# Reshaping a Minibinder Interface on Glyoxylate Reductase

An arginine on a loop of glyoxylate reductase from Chloroflexota marks the site considered here. In the starting design, a 63-residue helical minibinder, acidic side chains gather around it.

Target sequence: MIKQKVFATRARVPEAIKLLQSLFDVEVWHENTPPPKNVLIEKAALCNAIMTEVDDQIDEDILESGKGNLKIIANRAVGYNNINIEAATSHNITITNTPGILAETCADMTFALILSIARKVVFGDRAVRNGEWTVFDQVPYLGTDVYGKKLGIVGLGDIGEKVVKRSIGFEMDVYYHARTEKTELEEKYGVTRLGLDEILSTCDYVSLHVPLNPETEQMISSKELGLMQESSFLINTSRGPIVDLDALNTALTAGQIKGAAIDVTDPEPIPIGHPILKNENIIITPHIASASKATFTAMGVAAANNIIAALQNNTIPSPVN

Starting binder: MTKEEKRERLIELYKEFAELADENDADDEIVSDLYEIYKKAVKNGENYDFAISRMEVAIERLR

A model of the two together, with the target as the first chain:
Amino acid sequence: MIKQKVFATRARVPEAIKLLQSLFDVEVWHENTPPPKNVLIEKAALCNAIMTEVDDQIDEDILESGKGNLKIIANRAVGYNNINIEAATSHNITITNTPGILAETCADMTFALILSIARKVVFGDRAVRNGEWTVFDQVPYLGTDVYGKKLGIVGLGDIGEKVVKRSIGFEMDVYYHARTEKTELEEKYGVTRLGLDEILSTCDYVSLHVPLNPETEQMISSKELGLMQESSFLINTSRGPIVDLDALNTALTAGQIKGAAIDVTDPEPIPIGHPILKNENIIITPHIASASKATFTAMGVAAANNIIAALQNNTIPSPVN
Amino acid sequence: MTKEEKRERLIELYKEFAELADENDADDEIVSDLYEIYKKAVKNGENYDFAISRMEVAIERLR
Repeated sequence: MIKQKVFATRARVPEAIKLLQSLFDVEVWHENTPPPKNVLIEKAALCNAIMTEVDDQIDEDILESGKGNLKIIANRAVGYNNINIEAATSHNITITNTPGILAETCADMTFALILSIARKVVFGDRAVRNGEWTVFDQVPYLGTDVYGKKLGIVGLGDIGEKVVKRSIGFEMDVYYHARTEKTELEEKYGVTRLGLDEILSTCDYVSLHVPLNPETEQMISSKELGLMQESSFLINTSRGPIVDLDALNTALTAGQIKGAAIDVTDPEPIPIGHPILKNENIIITPHIASASKATFTAMGVAAANNIIAALQNNTIPSPVN
Repeated sequence: MTKEEKRERLIELYKEFAELADENDADDEIVSDLYEIYKKAVKNGENYDFAISRMEVAIERLR
């Protein structure tokens, strides 16, 4: 019997590839860069499904070549800006994403950043590697305790709630700012709602978990940083444009806040000459808050399960069109 | 549609999307992505058809 054909644009998730191979005739692109457009056109015409990554550009030419044969493109990501959804719909091609998987992993990263900036972990590791550890002297490395401190959560959605859950283990006093009162979460976790200015002026750690929109763009700038305590820290794992990066560098340099840890910048990548890269009171990671092996794998398996459902004529778990 | 007509339609669609997203507690990643598409199109004066299409899909999913 002839099996239905699947093309995977990457070999990144072996578990997802094995799952698909158990049911279908699977071809895998083994290079770490996107297949060229001519390859994507060919595979769309020959295959019943394609599993894609966010850096694959799926335009109308590719989707048109799949007309009548390609049933689904399963994107291994929450976002799908890389795919022309209207063209896919016009050719009866289902597009899927992988929502609801990354929140725990992002909450873990939020605490990794809190702990790392508070206790100077990156600074200390760098000092050792640079040969600066020549005597026993703890004074240059004195950090700030996290346990029992005030944590301000700006945006109490899925990720924010999971950060609150983790803060219990550190015995933190948790305050939050959100557009609406979260009565159920106040009861469940003992968190207290405050206005943004009060969060900024009161909390030892301020963590940002809001989406990017007109109200949150530049929400943290010179004024807001000026409200924060000299001993406090800013954490951002949401979106770069929420924080004015130049204002942040100025605040850190002037000692207006103790430190910051960010996984996102505006722009991305951060320009190599940006002055904040010389600031020792900030940790910057390259947009990896969702990037654990388990979550990476689970998103691949979810994409594979969307393909399986489509090709077996079952309800597709996460269609976007 | 003229370029200016497309711009006005995109602005109206974004406002509708933003209201529905707030009412339905839409996924923060999607909210952020749609704002970035909207902002880029309006700022650069280009790619309106793509942005309009993405807004229409997002709105329909929230209804």

All structures are computed, and each mutation's effect is inferred from them rather than measured.

The binder's second helix meets this arginine, target Arg239, with Glu29, Asp33 and Glu36. Its first helix reaches target Arg179 and Pro214, while its third lies along the target stretch from Tyr80 to Glu86. Each round mutates the best binder so far, called the reference.

## 1. Tyr35→Leu, Ser53→Asn, Val57→Leu

These mutations are predicted to weaken binding greatly. In the reference, Tyr35 lies against target Leu212, Asn213 and Pro214 and hydrogen-bonds to Glu217, while Ser53 bonds to target Glu86 and Val57 touches target Ile85. Leucine lacks tyrosine's ring and hydroxyl, a plausible cost, but the variant cannot be placed reliably.

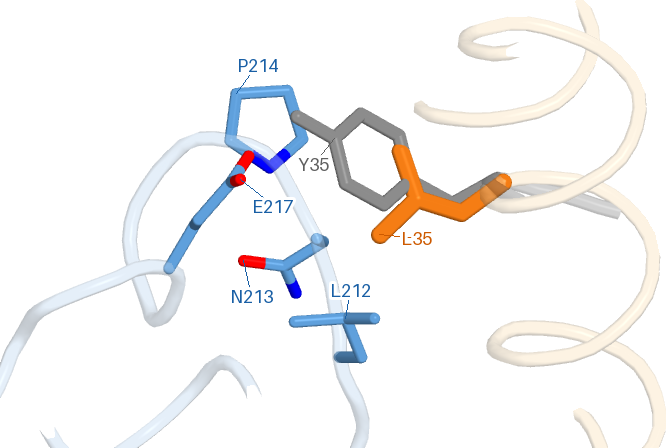
Tyr35→Leu overlaid on the reference pose near Leu212, Asn213, Pro214 and Glu217, with the old side chain gray, the new one orange and target residues blue. Dashes in these pictures mark polar contacts in a single prediction; the text follows the consensus of the predictions, so the two can differ.

## 2. Tyr14→Gln, Asp28→Ile, Lys39→His

This variant is expected to bind much less strongly. Tyr14 and Asp28 rest on target Pro214 and Pro211, respectively, and Lys39 forms a salt bridge with target Glu217. A shorter, mostly neutral histidine would struggle to keep that bridge, although the new contacts are uncertain.

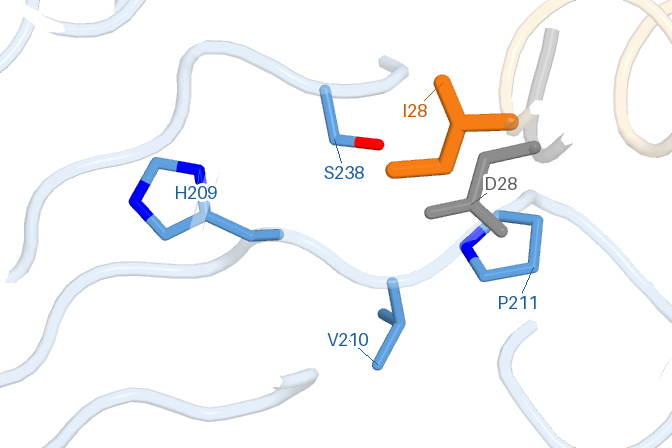
Asp28→Ile beside target His209, Val210, Pro211 and Ser238.

## 3. Ser32→Val, Val57→Ser

What this pair does, in essence, is sharply reduce predicted binding. Ser32 fits against target Leu212 and Arg239 and hydrogen-bonds to the Leu212 backbone. Valine cannot make that bond, and serine at 57 offers target Ile85 less nonpolar surface. With no dependable pose, either explanation remains possible.

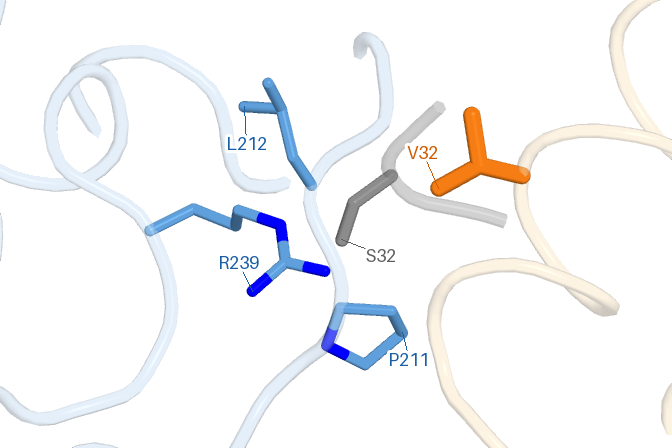
Ser32→Val beside target Pro211, Leu212 and Arg239.

## 4. Tyr35→Asn, Glu36→Trp, Arg54→Gln

This combination greatly weakens modelled binding to the target. It removes the Tyr35 ring, the charge pairing Glu36 with target Arg239, and the arginine that contacts target Tyr80 and Asn81. No clear arrangement emerges, and the loss cannot be assigned to one mutation.

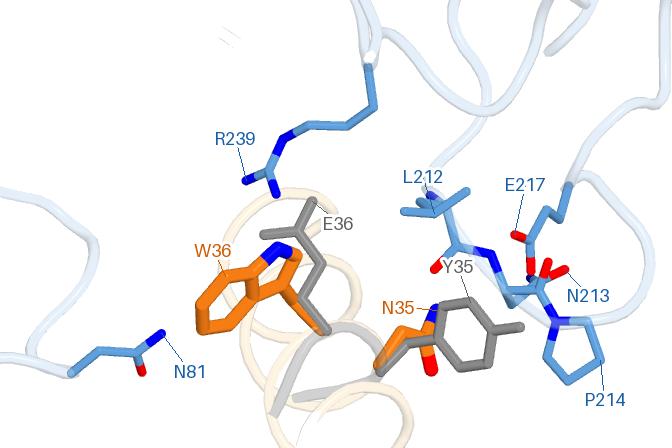
Tyr35→Asn and Glu36→Trp overlaid on the reference pose, near target Leu212, Pro214, Glu217 and Arg239.

## 5. Asp33→Ser, Arg61→Glu

These mutations are predicted to weaken binding. Asp33 pairs with target Arg239, and Arg61 donates a hydrogen bond to the backbone of target Pro319. The variant's position is unresolved, but serine lacks the charge for the first interaction and glutamate the donor for the second.

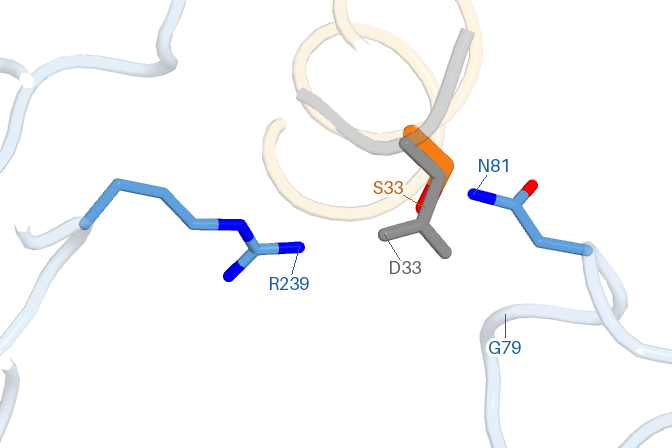
Asp33→Ser beside target Gly79, Asn81 and Arg239.

## 6. Asp27→Pro, Glu29→Val, Arg54→Val

This variant is expected to bind less strongly. Asp27, in a binder loop, only grazes target Val78, whereas Glu29 lies against it and pairs with target Arg239. The valines can supply neither that charge nor Arg54's hydrogen bond to target Asn81, which may explain why no convincing complex forms.

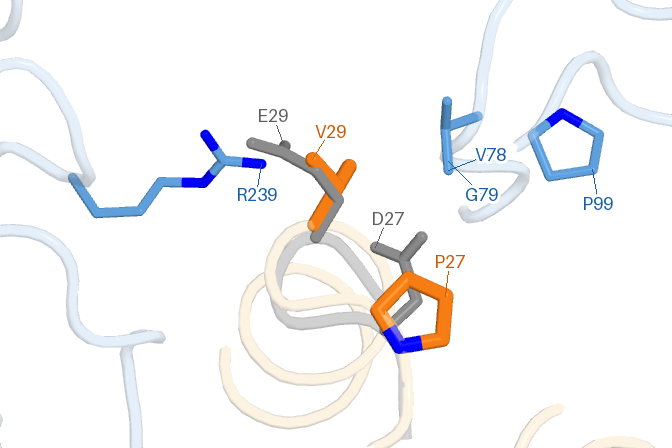
Glu29→Val and Asp27→Pro near target Val78, Gly79, Pro99 and Arg239.

## 7. Glu29→Ile, Asp33→Thr

The computed effect of this pair is to reduce binding sharply. Both mutations take acidic partners from target Arg239 and introduce β-branched residues, which helices accommodate poorly. Either factor could matter, as the variant's placement is too uncertain to judge.

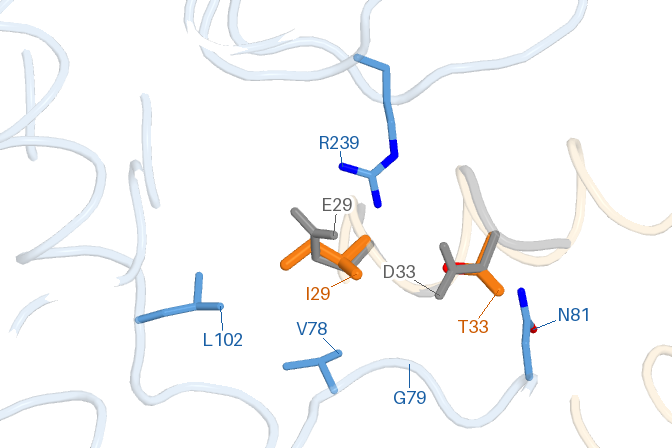
Glu29→Ile and Asp33→Thr near target Val78, Asn81, Leu102 and Arg239.

## 8. Asp22→Met, Arg54→Gln, Arg61→His

This combination greatly strengthens modelled binding to the target and becomes the reference. Where Arg54 lay on target Tyr80 and bonded to Asn81, Gln54 hydrogen-bonds to the target backbone at Tyr80, Ile83 and Ile85. Met22 rests against target Arg179 in place of a salt bridge, and His61 only brushes target Pro319 and Val320.

Glutamine's amide both donates and accepts hydrogen bonds, which suits exposed backbone and makes it a likely contributor. It is not tested alone, however, and it also appears in the unfavorable combination of round 4.

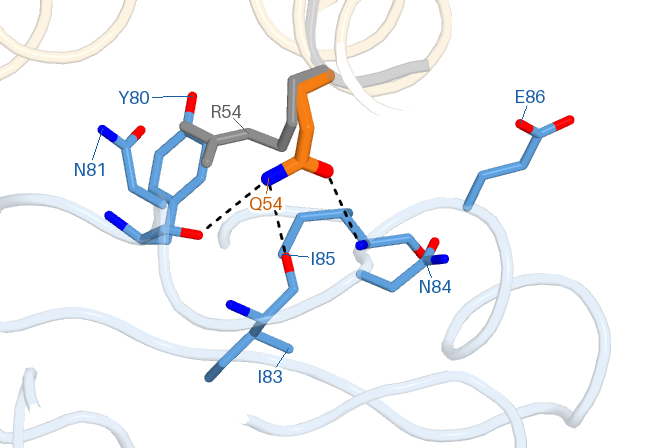
Arg54→Gln beside target Tyr80, Asn81, Ile83 and Ile85.

## 9. Ile30→Trp, Ser32→Leu, Ile37→Lys

These mutations are predicted to weaken binding severely. Ile30 sits on target Val78 and Tyr80, and Ile37 on target Asn81. Larger residues at 30 and 32 may crowd the interface, and leucine forfeits serine's backbone bond, but there is no trustworthy pose to confirm this.

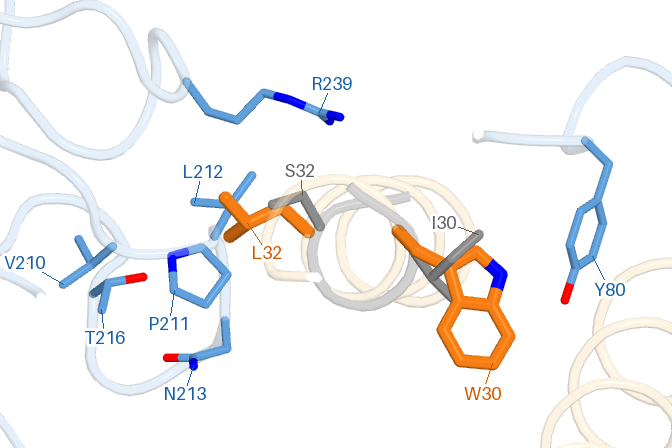
Ile30→Trp and Ser32→Leu overlaid on the reference pose, near target Tyr80, Pro211, Leu212 and Arg239.

## 10. Met22→Gln, Asp28→Tyr, Phe50→Leu

This variant is expected to bind far less strongly. The replaced residues touch target Arg179, Pro211 and Asn84, respectively. Their successors cannot be located with confidence, although tyrosine at 28, like isoleucine earlier, may be too bulky beside Pro211.

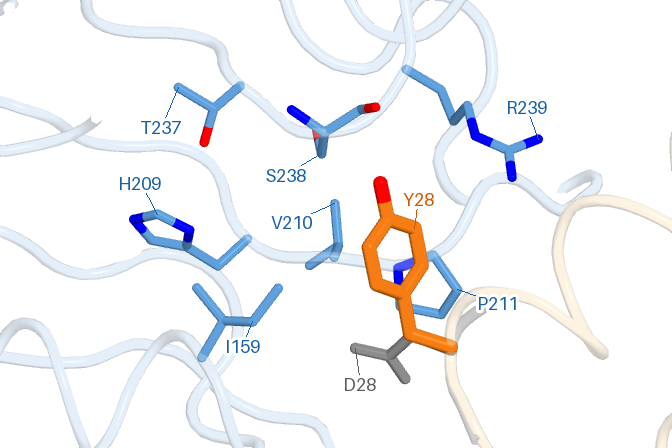
Asp28→Tyr near target Ile159, His209, Pro211 and Arg239.

## 11. Ile37→Gln, Gln54→Met

What this pair does is greatly reduce predicted binding. Met54 leans on target Tyr80 and Asn81 without any of glutamine's backbone hydrogen bonds, and Gln37 nearly loses contact with target Asn81. Since methionine and glutamine are similar in size, the amide seems important, though position 37 may share the cost.

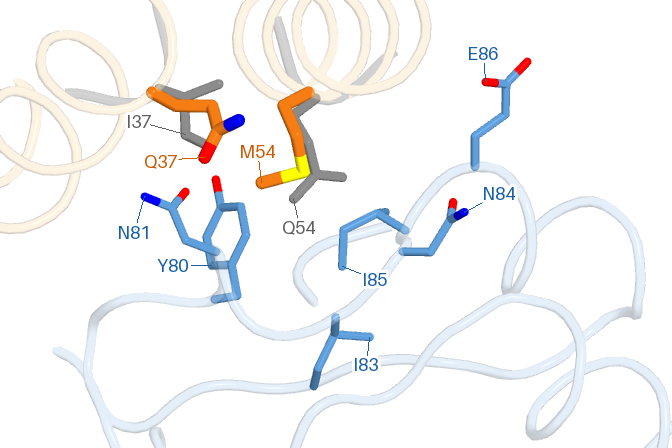
Gln54→Met and Ile37→Gln near target Tyr80, Asn81, Ile83 and Ile85.

## 12. Glu29→Phe, Leu34→Met, Glu56→Arg

This combination strengthens modelled binding to the target and is carried forward. Phe29 gives up the salt bridge to target Arg239 but extends from Val78 to Leu102 and Ile159. Met34 settles against target Tyr80, where leucine only grazed Asn81, and Arg56 pairs with target Glu86 from a previously unengaged position. Gln54 also gains a hydrogen bond to target Asn81, while Asp33 loses its packing there.

The ring may reach nonpolar surface beyond the span of valine or isoleucine, but any of the mutations could contribute.

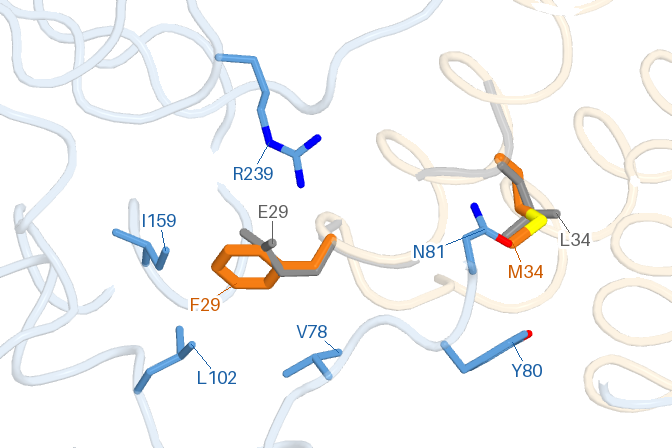
Glu29→Phe and Leu34→Met near target Val78, Tyr80, Leu102 and Ile159.

## 13. Ser32→Met, Ile37→Met, Gln54→Asp

These mutations are predicted to weaken binding greatly. Met32 loses the bond to the target's Leu212 backbone, Met37 still touches target Asn81, and Asp54 bonds only to the backbone of target Ile85. Aspartate is shorter than glutamine and lacks its donor group, which probably explains the reduced network. Elsewhere, Asp33 loses its bridge to target Arg239, and new contacts, including Asp25 with target Lys182, evidently do not compensate.

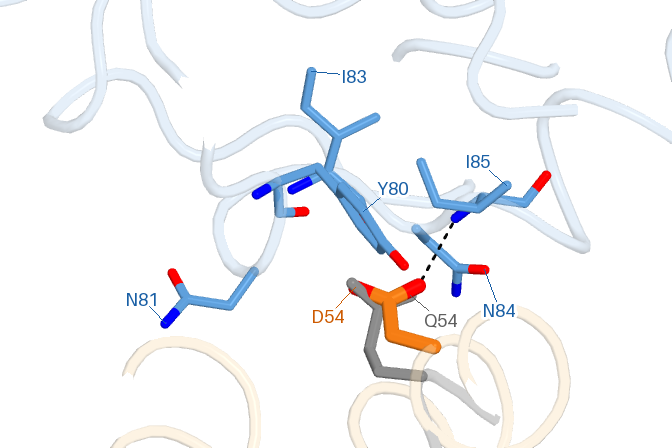
Gln54→Asp beside target Tyr80, Asn81, Ile83, Asn84 and Ile85.

## 14. Asp28→Asn, Val57→Ala

This variant is expected to bind more strongly and becomes the reference. Asn28 stays on target Pro211 and adds a hydrogen bond to the His209 backbone, plausibly through the donor that aspartate lacks. Ala57 keeps only target Ile85, whereas valine also touched Tyr80 and Glu86. The freed space may be what lets His61 lie against and bond to target Tyr80. Meanwhile, Met34 leaves that tyrosine and Ser53 loses its packing against target Glu86. Neither mutation is tested separately.

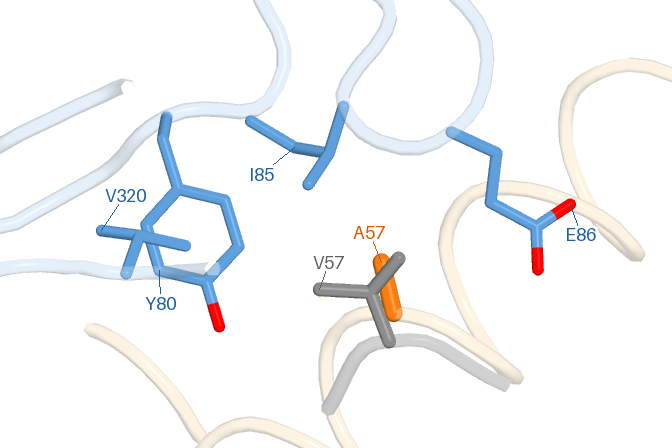
Val57→Ala beside target Tyr80, Ile85, Glu86 and Val320.

## The resulting design

The best design combines the mutations of rounds 8, 12 and 14 and is predicted to bind far more strongly than the start, with a confidently modelled interface.

Final binder: MTKEEKRERLIELYKEFAELAMENDADNFIVSDMYEIYKKAVKNGENYDFAISQMRAAIEHLR

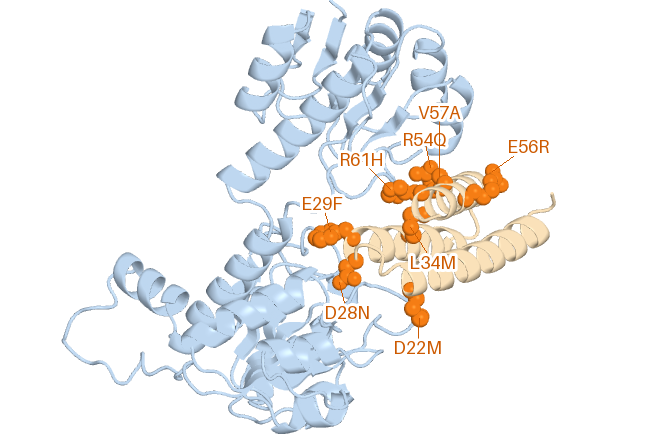
The final complex, with the target pale blue, the binder pale orange and side chains that differ from the start as orange spheres.

Because every round combines mutations, preferences at single positions remain inferences. The predictions favor amides where the target exposes backbone: Gln54 at the stretch from Tyr80 to Ile85, and Asn28 at His209. They favor keeping the small Ser32 against target Leu212, the acidic Asp33 and Glu36 around target Arg239, and Tyr35 and Lys39 beside target Glu217. An aromatic ring at binder position 29 suits the target's Val78, Leu102 and Ile159 patch, a positive charge at 56 complements target Glu86, and a small nonpolar residue at 57 appears to leave room for His61.

The predictions disfavor combinations that add bulk at binder positions 28, 30 or 32, remove the ring at 35, strip the acids from 33 or 36, or replace the glutamine at 54 with a side chain unable to both donate and accept hydrogen bonds.